# Mutating a minibinder against a Bacteroidota helix-turn-helix regulator

A tryptophan near the N-terminus is the landmark of this site on a helix-turn-helix transcriptional regulator from Bacteroidota. The surrounding helices present mostly aromatic and aliphatic side chains, with a few polar and acidic ones. Everything said here about structure and binding was computed, not measured.

Target sequence: MNDKAYTKWEEMSDKSLLDTIGDFIQSHRLTQNKTQNQVAKDAGISRSTLSLLERGEKVRIDSLIQVLRVLHLLYIMDVFKIQQEISPIEYAKIKKKQRKQASHPKSKNNKKTDVEW

Starting minibinder, 68 residues: SSSSSDIIVSIALRMLRRIMERAAKRILEEGKRLGASDEEVEKALEELFIAGMIGYLMILQMADDNNS

The binder's first helix lay against target Tyr6, Trp9, Val79 and Phe80, while its second ran across a broader surface including target Leu17, Ile21, Phe24 and Ile76. Each round mutated the best design so far, called the parent.

## Round 1: I19M, A24S, G52W

Binder Ile19 packed on target Val79 and Phe80, binder Ala24 met target Tyr6, and binder Gly52 grazed target Phe80. With these mutations, the binder was predicted to hold the target less firmly.

The pose shifted. Met19 traded target Val79 for Pro88, Ser24 had no steady partner, and Trp52 met target Trp9, which binder Leu16 no longer touched. The bulky indole may have displaced the binder, though it was not tested alone.

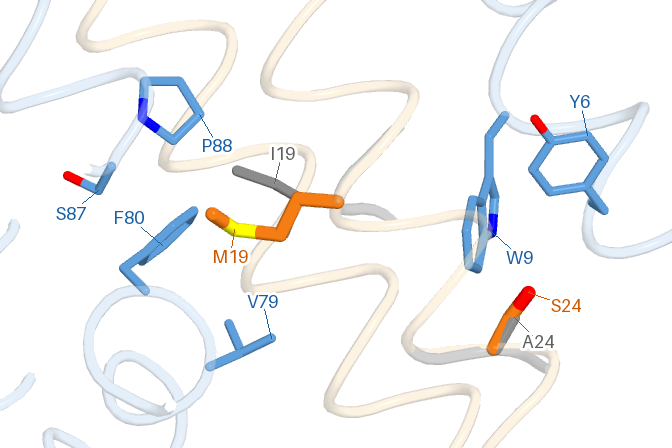
I19M and A24S near target Tyr6, Val79 and Phe80, with old side chains gray, new ones orange and target residues blue. Each close-up shows one of several predicted models, with close polar atoms joined by dashes; the text goes by what most predictions agree on, which may be fewer bonds.

## Round 2: E42A, L45Y, I54T

Binder Glu42 and Leu45 had no steady target contact, whereas binder Ile54 nestled against target Ile21, Leu64 and Met77. Against the parent, the variant likely lost on binding by a wide margin.

No reliable pose emerged. A smaller, polar threonine in that hydrophobic cluster is a plausible cause, although the other mutations may have contributed.

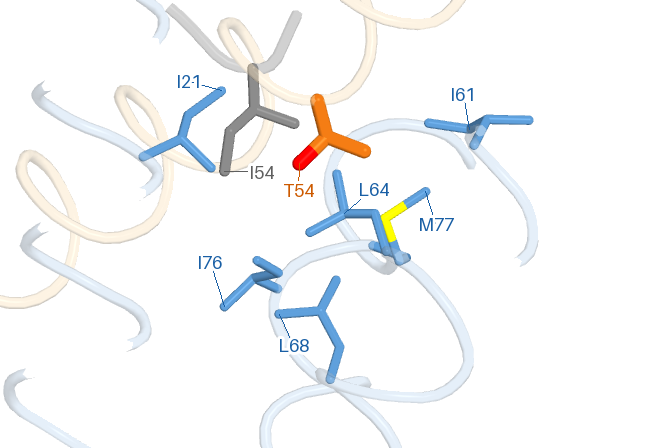
I54T among target Ile21, Leu64 and Met77.

## Round 3: Y56L, L57Y, Q61F

Binder Tyr56 rested on target Trp9 and Leu17, binder Leu57 on target Leu18, and binder Gln61 on target Ile61. Together, the mutations were predicted to disfavor complex formation strongly.

The binder could not be placed with confidence. Removing one aromatic ring and adding two nearby may have spoiled the fit of the second helix.

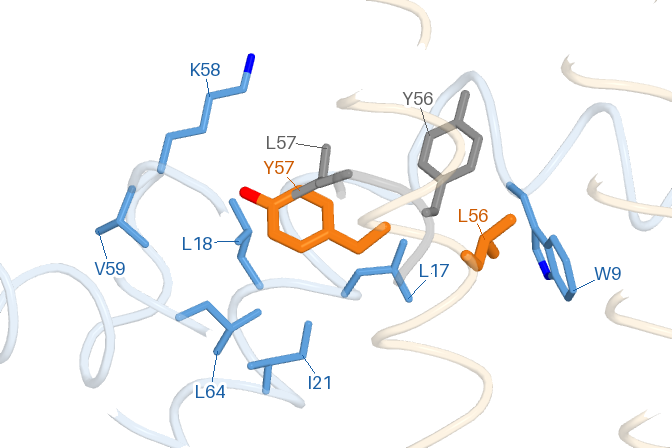
L57Y and Y56L beside target Trp9, Leu17 and Leu18.

## Round 4: L16H, I19F, E21D

In the first helix, binder Leu16 contacted target Trp9 and Phe80, binder Ile19 contacted target Val79 and Phe80, and binder Glu21 brushed target Thr7. The mutations compromised predicted affinity.

His16 and Phe19 kept those partners and both reached target Pro88, with Phe19 adding target Gln83 and Ser87. Asp21 still only brushed target Thr7. Other first-helix residues reached target Pro88, Tyr91 and Lys95, but binder Met20 left target Val79 and binder Phe49 left target Ala5. The wider footprint apparently did not repay poorer packing at the original site.

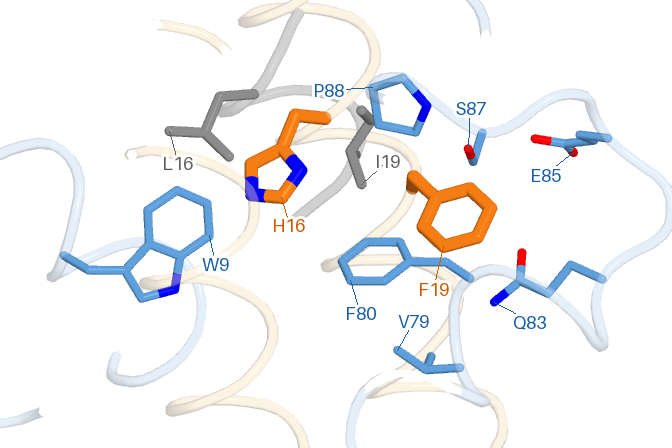
I19F and L16H near target Trp9, Val79, Phe80 and Pro88.

## Round 5: L16I, L45V, E47N

Binder Leu16 lay on target Trp9 and Phe80, and binder Leu45 had no regular partner. Binder Glu47 hydrogen-bonded to target Tyr75 and packed on both Tyr75 and Ile76. With these mutations, the modelled binder held the target less firmly.

Ile16 kept both aromatic contacts, and Val45 remained unengaged. Asn47 preserved the hydrogen bond and the contact with target Ile76, but no longer packed on Tyr75. Its shorter, uncharged side chain may account for part of the loss.

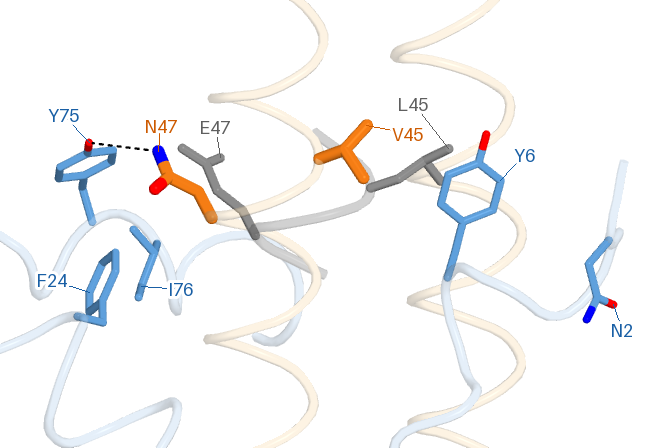
E47N and L45V with target Tyr6, Tyr75 and Ile76.

## Round 6: L13E

Binder Leu13, in the first helix, made no lasting contact with the target. Against the parent, L13E likely lost on binding.

Glu13 made none either, although binder Ile19 slipped off target Val79. The contacts offer no direct explanation, and the new charge may have acted indirectly on the helix.

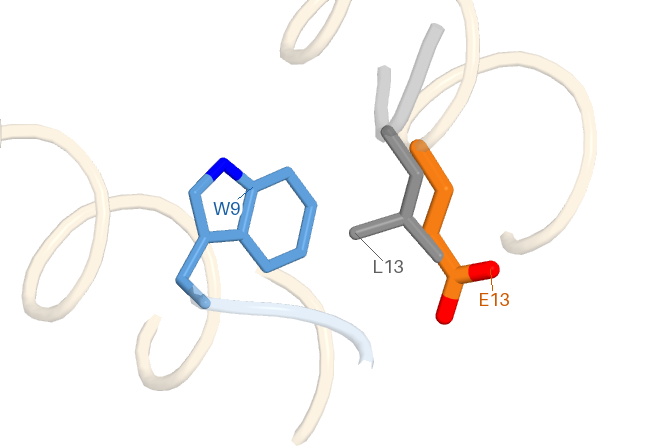
L13E and target Trp9.

## Round 7: L13F, L48V, I50F

Binder Leu13 had no steady partner, binder Leu48 touched target Val79, and binder Ile50 packed on target Phe24 and Ile76. In the predictions, this combination heavily disfavored complex formation.

No dependable arrangement was found. Phenylalanine may have been the wrong shape for the space at position 50, and valine too short at 48, but the effects were not separated.

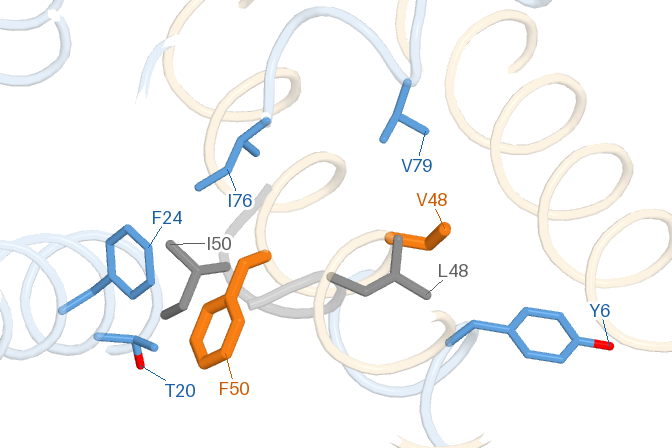
I50F and L48V near target Phe24, Ile76 and Val79.

## Round 8: I50N

Here only binder Ile50, which lay against target Phe24 and Ile76, was changed. The I50N mutation severely compromised predicted affinity.

The variant had no trustworthy pose. An amide on this nonpolar patch would probably give up its hydrogen bonds to water and gain little in return.

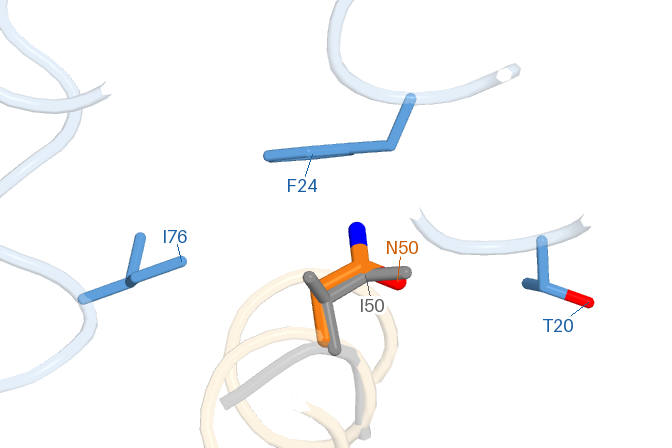
I50N beside target Thr20, Phe24 and Ile76.

## Round 9: E21K, E42Q, E47R

Three binder glutamates were replaced: Glu21 grazed target Thr7, Glu42 had no steady contact, and Glu47 hydrogen-bonded to target Tyr75 while packing on it and Ile76. With these mutations, the binder was expected to hold the target far less firmly.

Its position became uncertain. Arginine cannot accept a hydrogen bond as glutamate does, but the large shift toward positive charge could also have been responsible.

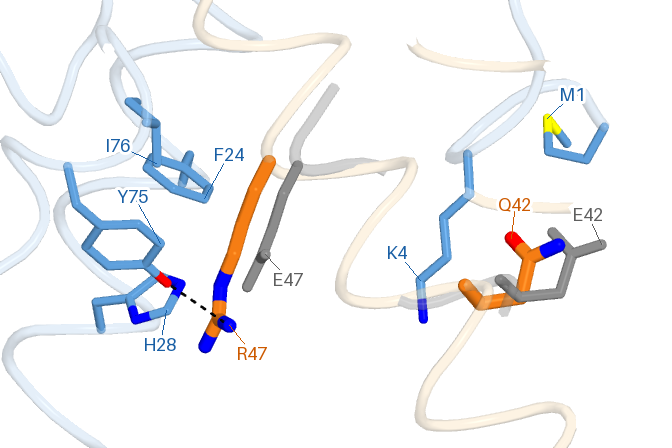
E47R and E42Q with target Met1, Phe24, Tyr75 and Ile76.

## Round 10: E47Q

This mutation exchanged the carboxylate of binder Glu47, the partner of target Tyr75 and Ile76, for an amide of similar size. Against the parent, E47Q likely lost on binding.

Gln47 retained the hydrogen bond and both packing contacts. The charge itself therefore seemed to matter, perhaps because a carboxylate accepts a stronger hydrogen bond from a tyrosine hydroxyl.

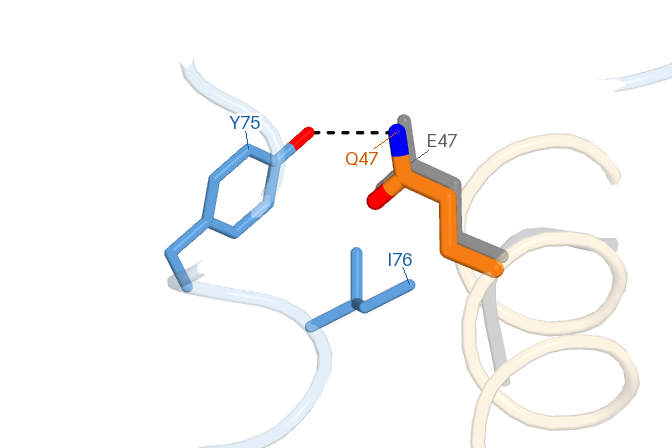
E47Q next to target Tyr75 and Ile76.

## Round 11: I50L

Binder Ile50, packed on target Phe24 and Ile76, was replaced by its isomer. I50L was computed to disfavor complex formation strongly.

No convincing pose remained. Since leucine matches isoleucine in size and nonpolar character, this patch appeared to need the shape of isoleucine, which branches closer to the backbone.

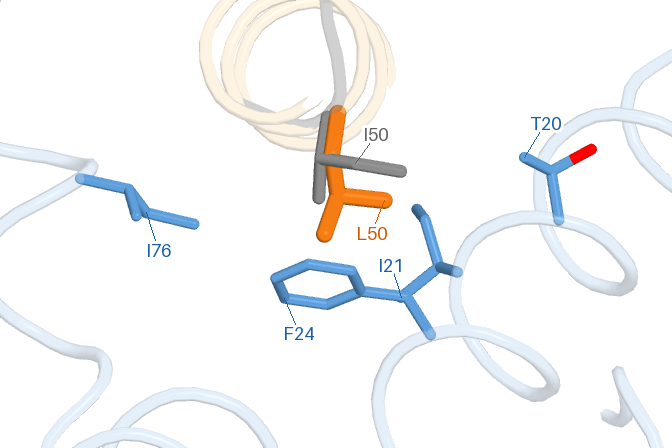
I50L among target Thr20, Ile21, Phe24 and Ile76.

## Round 12: Q61M

Binder Gln61, late in the second helix, leaned on target Ile61. The Q61M mutation sharply compromised modelled affinity.

The complex could not be modelled reliably. Methionine would ordinarily suit an isoleucine neighbor, so the contact does not explain this result.

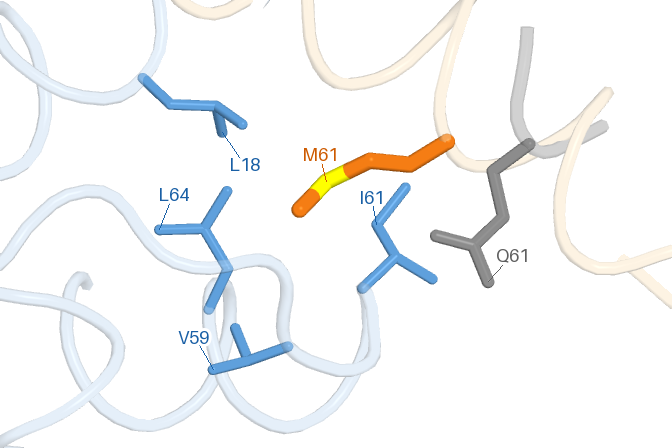
Q61M near target Leu18, Ile61 and Leu64.

## Round 13: L57G

Binder Leu57 packed against target Leu18. With L57G, the binder was predicted to hold the target much less firmly.

No well-defined pose was obtained. Glycine removes the nonpolar side chain and tends to destabilize helices, and either effect could have been responsible.

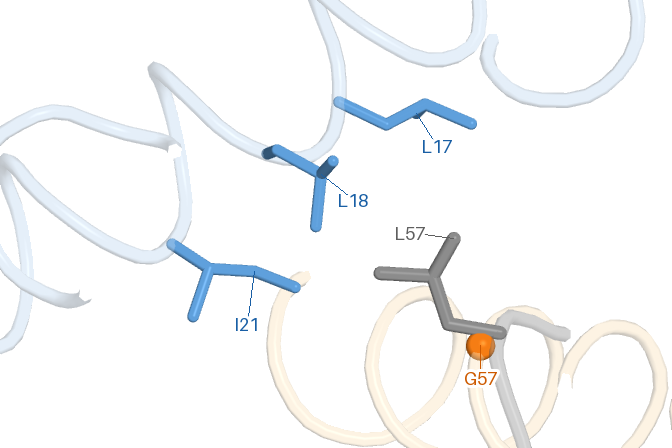
L57G beside target Leu17, Leu18 and Ile21.

## Round 14: A24V

The methyl group of binder Ala24, in the first helix, touched target Tyr6. Against the parent, A24V likely won on binding, and this variant became the new parent.

Val24 stayed on target Tyr6. Binder Leu45 gained a contact with target Met1, while binder Gln61 loosened from target Ile61. The larger nonpolar group probably covered the tyrosine ring better, an interpretation consistent with the loss of this contact by serine in round 1.

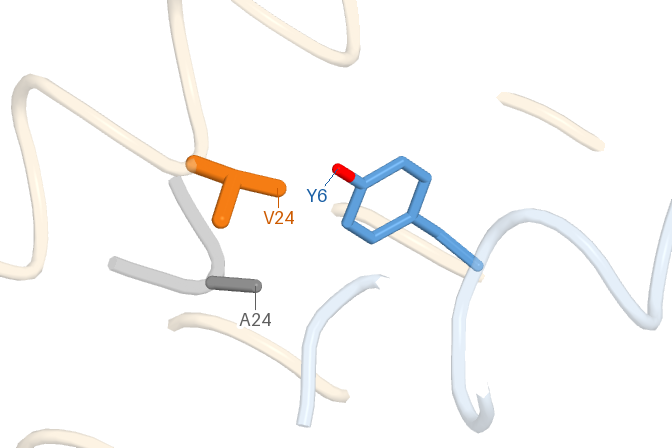
A24V and target Tyr6.

## Round 15: A36E, Y56F, Q61K

Binder Ala36, in the connecting loop, had no steady target contact. Binder Tyr56 packed on target Trp9 and Leu17, and binder Gln61 now only skimmed target Ile61. The three mutations were predicted to disfavor complex formation greatly.

The binder found no reliable placement. Two new charges and a lost hydroxyl arrived together, so this round alone could not identify the cause.

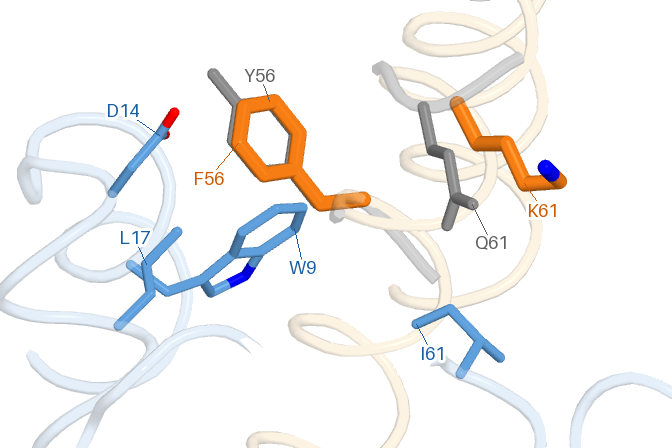
Y56F and Q61K near target Trp9, Leu17 and Ile61.

## Round 16: Y56F

On its own, Y56F removed just the hydroxyl from binder Tyr56, whose ring met target Trp9 and Leu17. The mutation drastically compromised predicted affinity.

Again there was no dependable pose, so this change could have sufficed for the preceding result. The hydroxyl may suit the polar surroundings near target Glu10 and Asp14, but no hydrogen bond from it was identified, and its role remained unexplained.

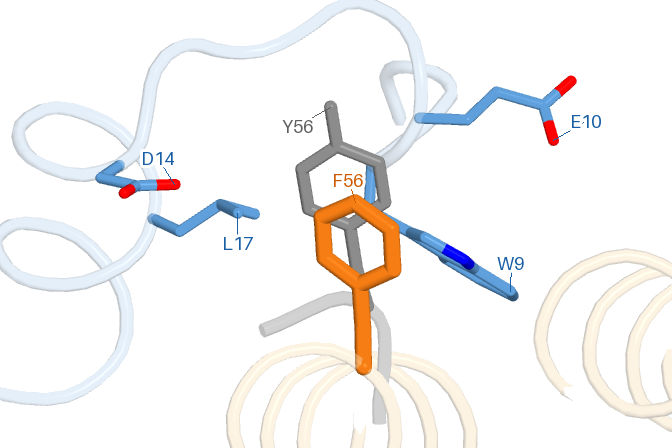
Y56F with target Trp9, Glu10, Asp14 and Leu17.

## Round 17: R17L, E47W, I50K

In the parent, binder Arg17 formed a salt bridge with target Glu10, and binder Glu47 engaged target Tyr75 and Ile76. Binder Ile50 packed on target Thr20, Phe24 and Ile76. With these mutations, the modelled binder held the target far less firmly.

Its pose could not be established. Each change was a plausible liability, as the set removed a salt bridge, replaced a hydrogen-bonding carboxylate with an indole, and put a charge on a hydrophobic patch.

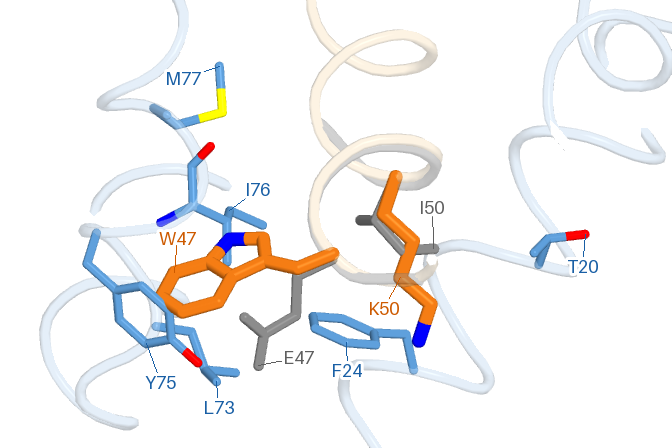
E47W and I50K near target Thr20, Phe24, Tyr75 and Ile76.

## Round 18: F49K, M53I, L60R

Binder Phe49 touched target Ala5, and binder Met53 packed on target Trp9, Leu17, Thr20 and Ile21. Binder Leu60 made only slight contact with target Asp14. Against the parent, the variant likely won on binding by a wide margin, and all three mutations were kept.

Lys49 formed a salt bridge with target Asp3 and packed on target Ala5 and Tyr6, while Arg60 paired with target Asp14. Ile53 exchanged target Trp9 for Ala5 and kept its other partners, and binder Met20 gained a contact with target Trp9. Binder Glu21 lost its packing on target Tyr6, as did binder Leu57 on target Leu17. Matching two aspartates with positive charges probably helped, but the repacking may have too, and no mutation was tested alone.

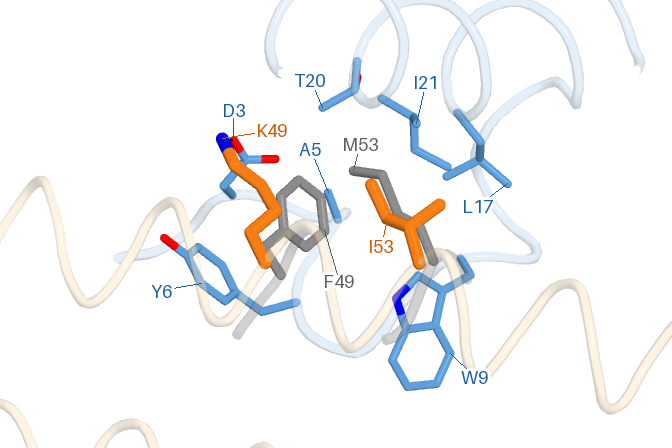
M53I and F49K among target Asp3, Ala5, Tyr6, Leu17, Thr20 and Ile21.

## The resulting design

The best design carried A24V, F49K, M53I and L60R. Its interface was modelled with confidence, and its predicted binding far exceeded that of the starting design.

Final sequence: SSSSSDIIVSIALRMLRRIMERAVKRILEEGKRLGASDEEVEKALEELKIAGIIGYLMIRQMADDNNS

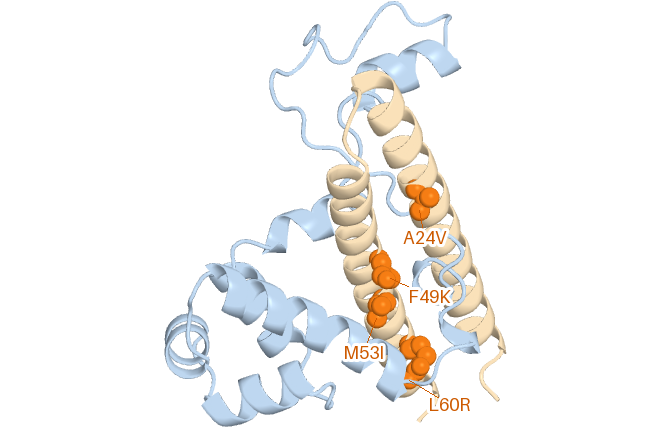
The final complex, with the target pale blue, the binder pale orange and side chains that differ from the start as orange spheres.

## What the target wants from a binder

The predictions favored a closely fitted nonpolar center. Binder Ile50, Ile53 and Ile54 covered target Leu17, Thr20, Ile21, Phe24, Leu64, Ile76 and Met77, and position 50 accepted none of the replacements tried. The target's aromatic residues were met by binder Leu16 and Ile19 at Phe80, by binder Leu16, Met20 and Tyr56 at Trp9, and by binder Val24 at Tyr6, where valine outperformed alanine.

Around this center, the predictions favored specific polar partners: binder Glu47 for target Tyr75, and binder Arg17, Lys49 and Arg60 for target Glu10, Asp3 and Asp14, respectively. The salt bridges were not tested individually.

They argued against glycine at binder position 57, methionine at 61 and glutamate at 13. Even conservative changes such as I50L, Y56F and E47Q were unfavorable, so exact shape, a single hydroxyl or a single charge appeared to matter more than general chemical resemblance.